The target was 2-amino-4-hydroxy-6-hydroxymethyldihydropteridine pyrophosphokinase.

Target sequence: MVNVYVGLGSNLDNPRAHVSRAIQELSQLAHCELLLSSKLYSSKPVGPQDQDDFVNAVVLLITELEAHDLLDQLQALEQQHQRVRERHWGPRTLDLDIILFGEQCISSSRLSVPHVEMKNRAFVLAPLAELSPELTLPDGTSLQQLLNQCPIDDLTCLEP

Starting minibinder sequence: SNNMSLKELKRELFRLFRRFKRAIREGDQEEARRMREKLRGVLEEIAKFSEKARKLARRVMGVVERLYREAQ

Structure prediction before any mutation:
């Protein structure tokens, strides 16, 4: 049984609805229990304004699943949110990422934990700090120190 | 009777946490209080199994206390 932080993101086809529905679906996963969900956060997309704003959240789960079994469940949920894929690059209707899996460091062809980009992304750090402000990463890095070093001016907390 | 395995304690934790969340959602203060006390007991037993189990138990108990406080 392990604490897991799962990141959620969407920037296509009503992103708030996709993220909100995904939180509900995560609360119903077998062998898991949703402990907390963050508020939703919004940010502007990089580049042309032909996409919706990004909407992000983080949830805290406890799970009896192994990390790759949990990944399989998350990928199944992503598929349920997808329309027919026409391109590999571009907007995604839903992204679900394992941010942290207990204190484990995982490096496989399918999974890197802690998530490789989490230290530099306000849309991960802010919701994560909302859930667990005193969190320490497996390498000893303080979440509070990361948040202090990461600009959050472009990030807006959405109200329920 | 009182010698629950770690597997049994984990199953009980999930069952109690679901009841706790339901009690909070329904405004059932007496049930929420009872589930909070039972959750504390199960988490204390889980914490005895290892350092990792102790850290897990403290995080989950922190969540229970936060949710209970916010529901008052």
């Amino acid at each position: 049984m392990v604490n897991v932080y799962v990141g959620l993101g969407s920037n296509l086809d009503n992103p708030r609805a996709h993220v909100s529905r995904a939180i509900q679906e995560l609360s119903q996963l077998a062998h898991c229990e949703l402990l907390l969900s963050s508020k939703l956060y919004s940010s502007k997309p990089v580049g042309p304004q032909d996409q919706d704003d990004f909407v992000n959240a983080v949830v805290l789960l406890i799970t009896e699943l192994e990390a790759h079994d949990l990944l399989d469940q998350l990928q199944a949920l992503e598929q349920q949110h997808q329309r027919v894929r026409e391109r590999h690059w571009g907007p995604r209707t839903l992204d679900l990422d394992i941010i942290l899996f207990g204190e484990q460091c995982i490096s496989s062809s399918r999974l890197s934990v802690p998530h490789v980009e989490m230290k530099n992304r306000a849309f991960v750090l802010a919701p994560l700090a909302e859930l667990s402000p005193e969190l320490t990463l497996p390498d000893g890095t303080s979440l509070q120190q990361l948040l202090n070093q990461c600009p959050i001016d472009d990030l807006t907390c959405l109200e329920p | 009777s009182n010698n629950m395995s770690l597997k049994e304690l984990k199953r009980e934790l999930f069952r109690l946490f679901r009841r706790f969340k339901r009690a909070i959602r329904e405004g059932d203060q007496e049930e929420a209080r009872r589930m909070r006390e039972k959750l504390r007991g199960v988490l204390e037993e889980i914490a005895k199994f290892s350092e990792k189990a102790r850290k897990l138990a403290r995080r989950v108990m922190g969540v229970v206390e936060r949710l209970y406080r916010e529901a008052q």

Every structure and binding outcome described here was predicted by computation rather than measured.

## Mutant 1: L56E

Compared with the starting design, the initial baseline, L56E was predicted to bind about equally well. Leu56, in binder helix 3, had rested against target Met1. The glutamate instead lay against target Val2 and Asn3 and made a backbone hydrogen bond to the latter. These contacts may have offset the loss of two others, binder Phe14 with target Met1 and binder Arg59 with target Ser132. The replacement was not kept.

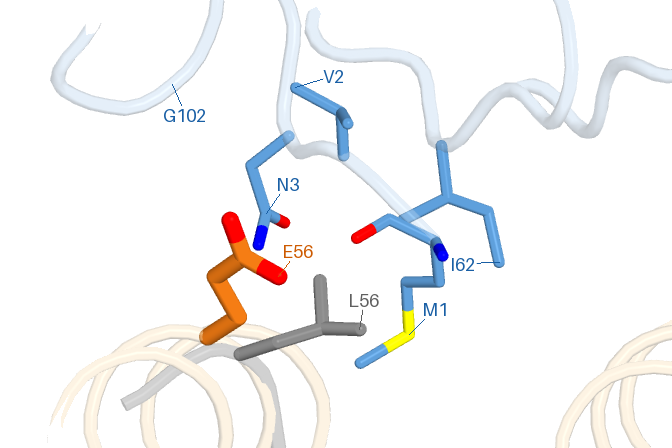
L56E with target Met1, Val2, Asn3 and Ile62, showing the old side chain in gray, the new one in orange and target residues in blue. Each close-up shows one of several predicted models, with close polar atoms joined by dashes; some don't hold up in repeat predictions, and the text doesn't count them.

## Mutant 2: K55L

The K55L mutant was expected to bind about as strongly as the baseline. Lys55, in binder helix 3, had formed a salt bridge with target Glu103, whereas leucine found no lasting partner. The hydrogen bond from binder Arg59 to target Ser132 also disappeared. Neither polar interaction therefore seemed to contribute much, and the baseline was unchanged.

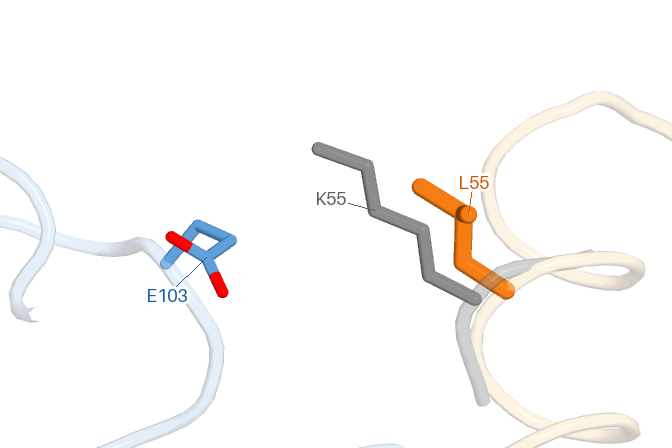
K55L beside target Glu103.

## Mutant 3: V63M

Modelled in complex with the target, V63M appeared to be a far weaker binder. Val63, in binder helix 3, had sat against target Leu35 and Leu36. Methionine retained only Leu36, and the binder shifted, forming contacts with target Leu60, Glu134 and Thr136 while losing hydrogen bonds to Glu130 and Ser132. The longer side chain probably did not fit where the helix met this hydrophobic strand. Valine was retained.

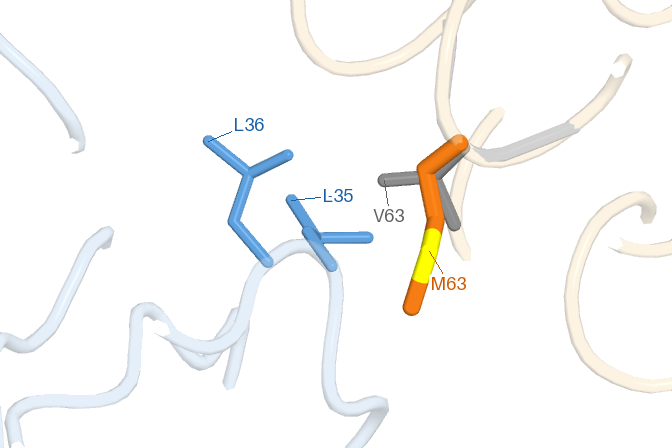
V63M with target Leu35 and Leu36, the old binder superimposed on the new pose.

## Mutant 4: L56W

Introducing L56W left the binder with far weaker predicted binding. The tryptophan preserved the leucine's contact with target Met1, reached Ile62 and hydrogen-bonded to Asn3. Binder Arg59 lost its bond to target Ser132, but that had also happened in neutral mutants, so the contacts did not explain the decline. The bulky ring may have been harder to accommodate than leucine or glutamate, and it was not carried forward.

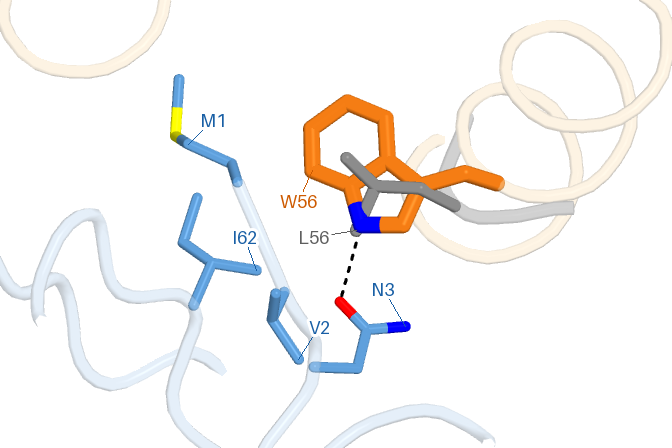
L56W among target Met1, Val2, Asn3 and Ile62.

## Mutant 5: V60M

The prediction for V60M was a worse binder. Val60, in binder helix 3, had only grazed target Asn3, Leu35 and Ile62, while methionine settled against the last two. Binder Leu56 and Arg66 also gained contacts, although Arg59 again lost its bond to target Ser132. Fuller contact thus brought no benefit, possibly because this face of the helix had little room for a longer residue. The baseline stood.

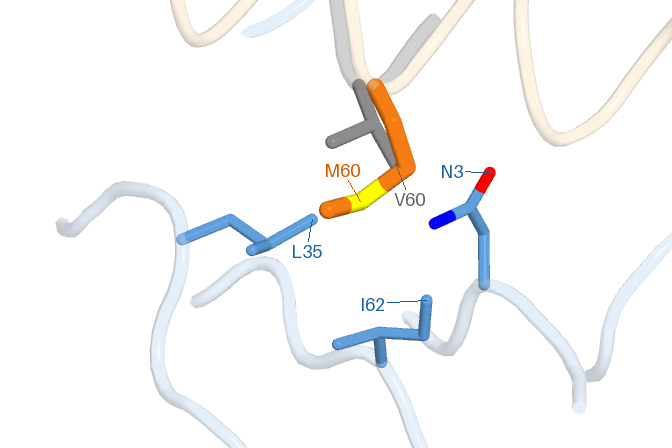
V60M facing target Asn3, Leu35 and Ile62.

## Mutant 6: F17R

With F17R, computed binding weakened greatly. Phe17, in binder helix 1, had covered target Glu33 and Leu35, but the mutant could not be placed reliably on the target, leaving no new contacts to interpret. Arginine can in principle pair with glutamate, but a long, charged side chain may have been poorly suited to the neighbouring leucine. The replacement was dropped.

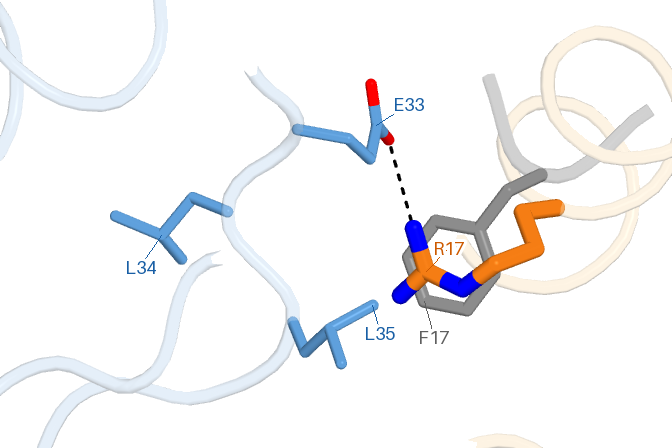
F17R near target Glu33, Leu34 and Leu35.

## Mutant 7: K10V

Set against the baseline, K10V was predicted to bind more tightly. Lys10, in binder helix 1, had touched target Met1, and valine contacted both Met1 and Glu64. Binder Arg59 switched its hydrogen bond from target Ser132 to Asn3, and binder Val60 closed on target Ile62, while binder Phe14 left Met1. A compact, nonpolar residue plausibly let both helices seat better. This mutant became the baseline.

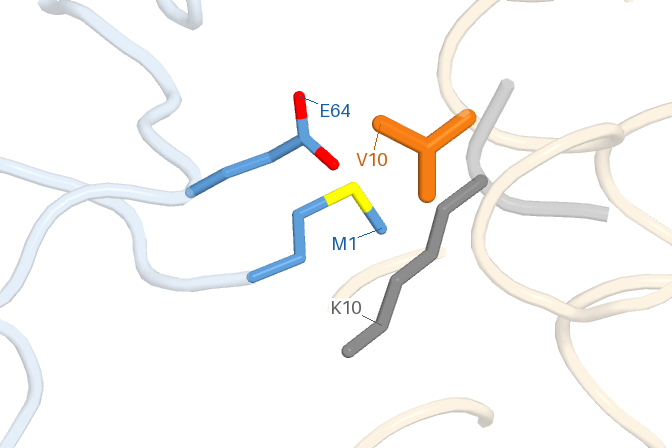
K10V with target Met1 and Glu64.

## Mutant 8: R66Y

According to the models, the R66Y mutant probably bound as strongly as the K10V baseline. Arg66, in binder helix 3, had hydrogen-bonded to the backbone of target Glu130 and Leu131, whereas tyrosine leaned on target Leu36. Meanwhile, binder Arg59 left target Asn3 for Ser132 and the Leu131 backbone, and binder Val60 reached target Leu35. These gains may have balanced the losses. The replacement was not adopted.

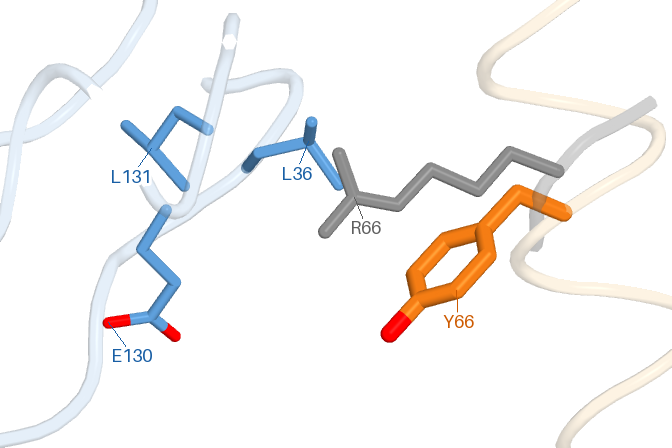
R66Y alongside target Leu36, Glu130 and Leu131.

## Mutant 9: R11K

In the modelled complex, R11K seemed no different as a binder. Neither arginine nor lysine at this position in binder helix 1 made persistent contact with the target. An exchange that preserved the positive charge presumably had little to disturb, and the baseline kept Arg11.

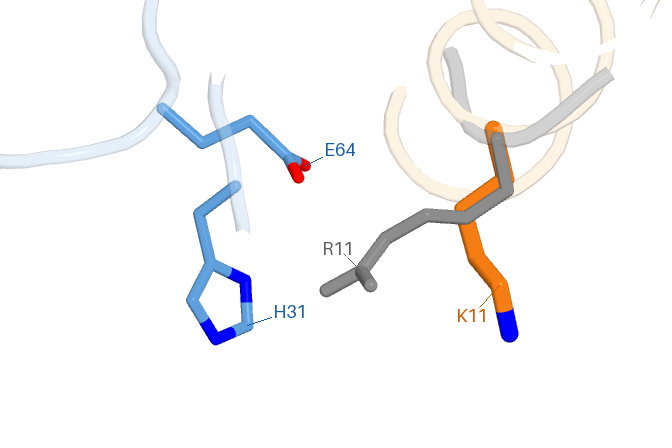
R11K shown with target His31 and Glu64.

## Mutant 10: V63M

Placing V63M in the K10V background produced a far weaker binder in the predictions. The valine's contacts with target Leu35 and Leu36 gave way to a complex with no dependable arrangement. Methionine had now been strongly unfavorable in both backgrounds, which supported the inference that this site needed a small side chain as well as a hydrophobic one. Val63 stayed in the binder.

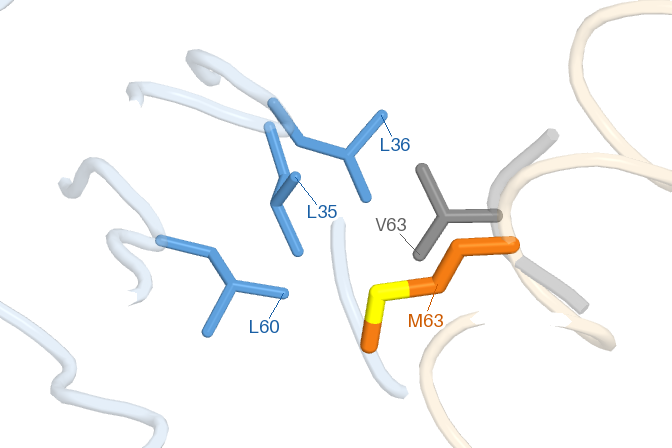
V63M near target Leu35, Leu36 and Leu60.

## Mutant 11: R11A

R11A was computed to be a probably neutral change. Like the arginine before it, alanine had no stable partner on the target. Since this replacement removed both the charge and most of the side chain, binder position 11 appeared to matter little for recognition. The baseline remained K10V.

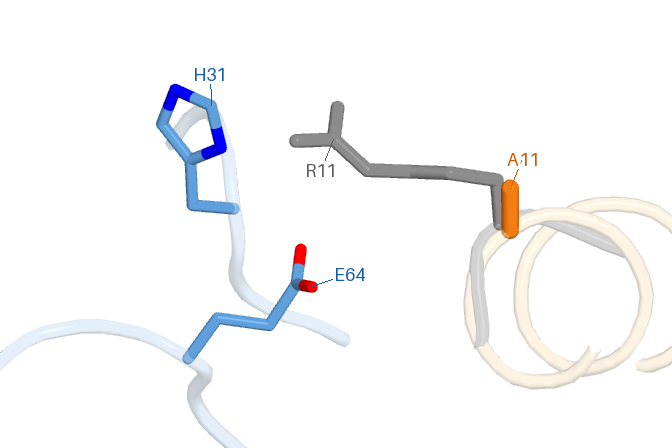
R11A shown with target His31 and Glu64.

## Mutant 12: F17N

With F17N, predicted binding held roughly steady. Asparagine gave up the phenylalanine's contact with target Leu35 but stayed against Glu33 and hydrogen-bonded to it. Binder Val60 picked up Leu35, and binder Arg59 moved its hydrogen bond from target Asn3 to Tyr5. The ring therefore seemed dispensable, suggesting that arginine's earlier penalty arose from its length or charge. The baseline kept Phe17.

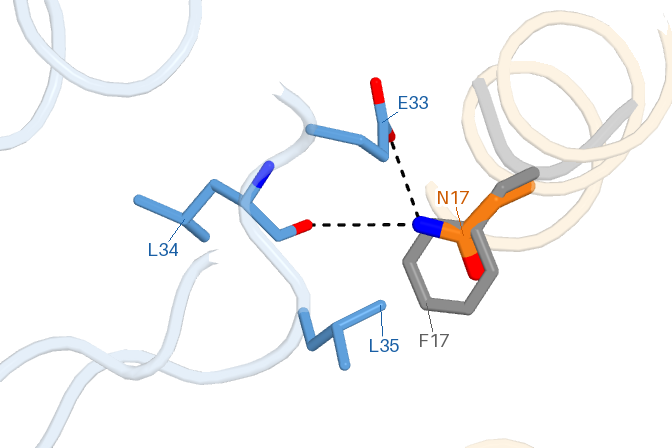
F17N beside target Glu33, Leu34 and Leu35.

## Mutant 13: F14R

Relative to the baseline, F14R was predicted to bind more weakly. Phe14, in binder helix 1, had nestled against target Cys32, Glu33 and Ile62. Arginine touched target His31, hydrogen-bonded to the Cys32 backbone and formed a salt bridge with Glu33. However, neither it nor binder Val60 engaged Ile62, and binder Arg59 lost its bond to target Asn3. The polar gains apparently did not repay the lost nonpolar contact, and the replacement was discarded.

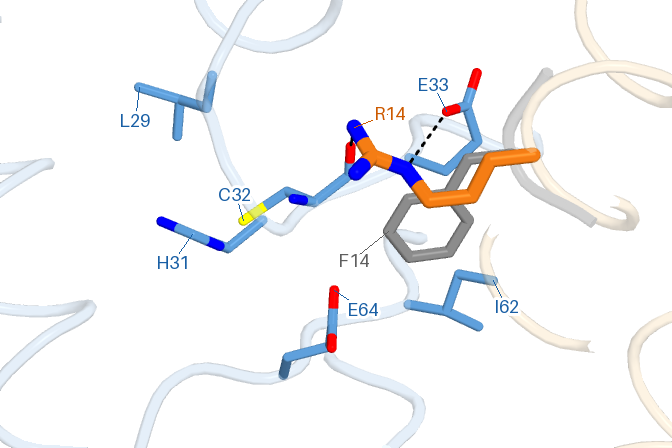
F14R among target His31, Cys32, Glu33 and Ile62.

## Mutant 14: F14L

The F14L mutant was expected to bind far less strongly. Leucine kept the contacts with target Glu33 and Ile62 but exchanged Cys32 for Met1. Binder Leu13 and Val60 parted from target Met1 and Ile62, respectively, although binder Lys55 and Arg59 found new partners. Hydrophobicity alone seemed insufficient, pointing to the ring's size or flat shape. The contacts did not explain why leucine fared worse than arginine. The baseline was unchanged.

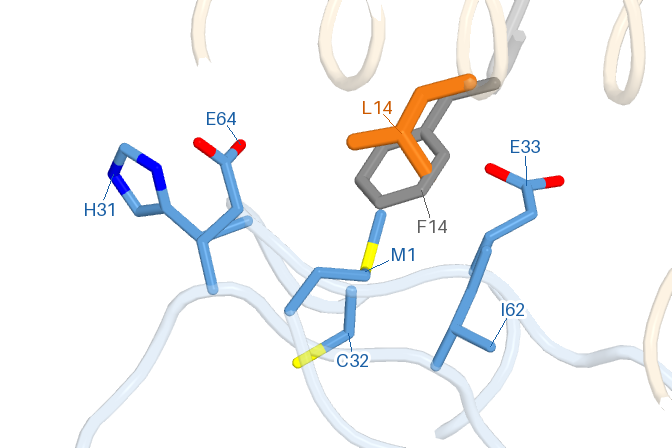
F14L with target Met1, Cys32, Glu33 and Ile62.

## Mutant 15: R18W

When modelled with the target, R18W emerged as a much weaker binder. Arg18, in binder helix 1, had lain against target Glu33 and formed a salt bridge with it. Tryptophan spread over target Met1, His31 to Glu33 and Ile62 to Glu64, while binder Arg59 lost its bond to target Asn3. The broader footprint probably could not compensate for the missing charge pair or the added bulk. Arginine was retained.

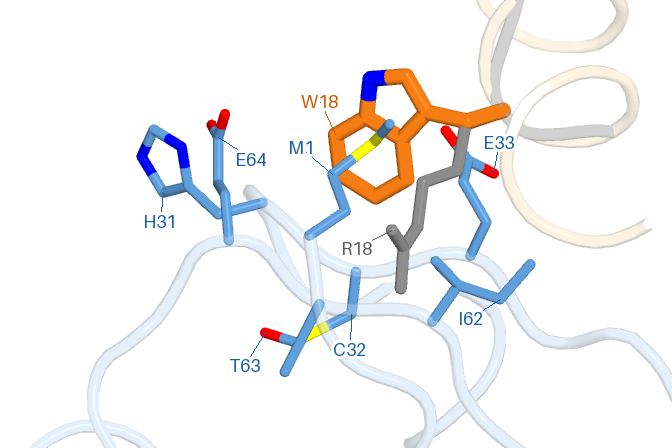
R18W with target Met1, His31, Glu33, Ile62 and Glu64, the old binder superimposed on the new pose.

## Mutant 16: V10R

Swapping in V10R gave a binder predicted to be weaker. Arginine touched target Met1 but not Glu64, as the original lysine had. Binder Phe14 returned to Met1, binder Val60 withdrew from target Ile62, and binder Leu56 and Arg59 lost their interactions with target Asn3. This near reversal of K10V suggested that long, positively charged residues suited the position poorly. Valine stayed in the baseline.

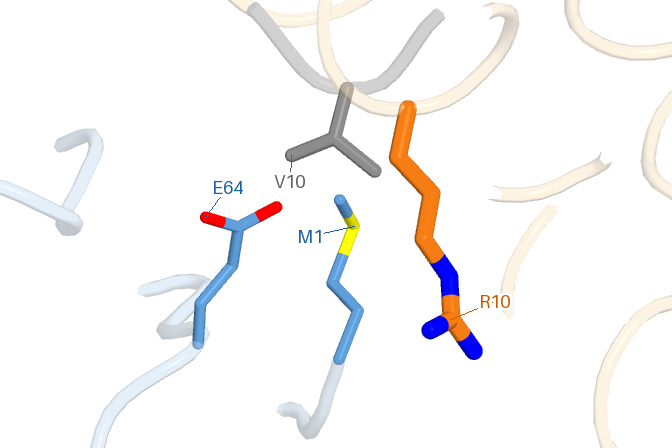
V10R beside target Met1 and Glu64.

## Mutant 17: F14G

The computed result for F14G was a far worse binder. Glycine merely brushed target Glu33, leaving nothing of the ring's contacts with Cys32 and Ile62. The binder moved, bringing its Leu6 and Lys7 onto target Met1 and Glu64, respectively, while its Val10, Leu13 and Phe17 lost contacts. Phenylalanine probably helped to position helix 1, which glycine may also have made less stable. The replacement was rejected.

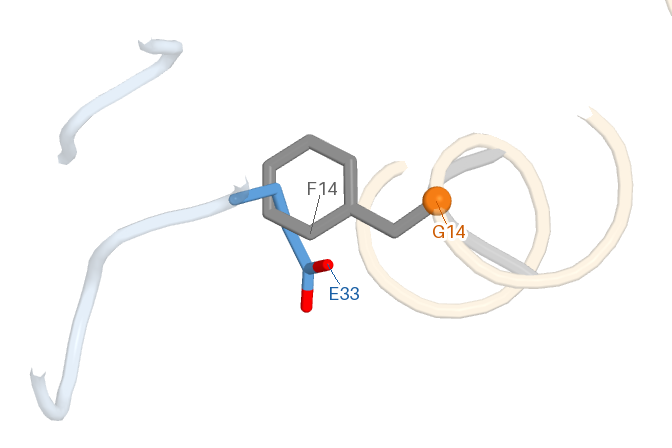
F14G with target Glu33, the old binder superimposed on the new pose.

## Mutant 18: R59F

With R59F, predicted binding improved. Arg59, in binder helix 3, had hydrogen-bonded to target Asn3, whereas phenylalanine lay against both Asn3 and Leu60. The arginine had changed partners repeatedly across the mutants, suggesting that none held it firmly. An aromatic ring probably made better use of this partly nonpolar strand surface, at a lower cost in shedding water. The replacement was kept.

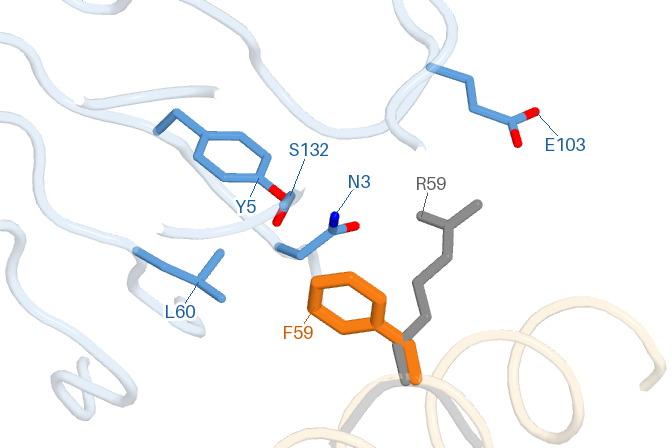
R59F among target Asn3, Tyr5, Leu60, Glu103 and Ser132.

## The final design and the target's preferences

The best design was K10V+R59F, which had a confidently modelled interface and was predicted to bind far better than the starting design.

Final sequence: SNNMSLKELVRELFRLFRRFKRAIREGDQEEARRMREKLRGVLEEIAKFSEKARKLARFVMGVVERLYREAQ

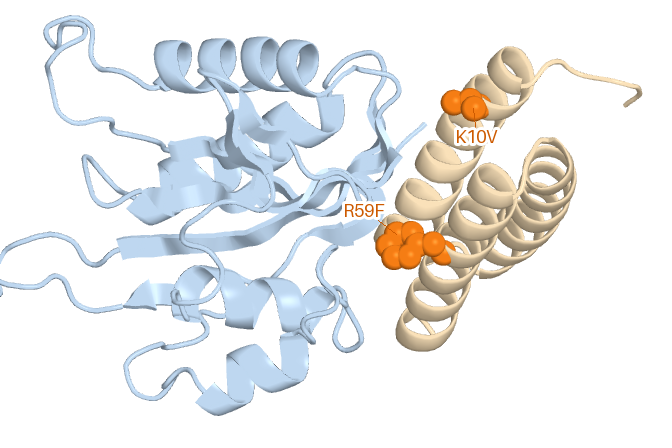
The final complex, with the target in pale blue, the binder in pale orange and the K10V+R59F side chains as orange spheres.

The predictions favored a binder that laid helices 1 and 3 across the target's strands, with its Leu13, Ile46 and Leu56 gathered around target Met1. In helix 1, they favored compact, nonpolar valine at position 10 and phenylalanine at position 14, against target Cys32, Glu33 and Ile62. Binder Arg18 and Lys21 supplied positive charge opposite Glu33, although Lys21 was never varied. Position 17 accepted either phenylalanine or asparagine.

In helix 3, the models favored an aromatic ring at position 59, over target Asn3 and Leu60, and small valines at positions 60 and 63, facing target Ile62 and Leu36. Binder position 56 accepted leucine or glutamate, and the replacements tried at positions 11, 55 and 66 made little difference.

The predictions disfavored long, positively charged residues at binder positions 10 and 17, every replacement tried at 14, tryptophan at 18 or 56, and methionine at 60 or 63. Overall, they favored side chains that matched the local shape and charge of the target over those that simply touched more of it.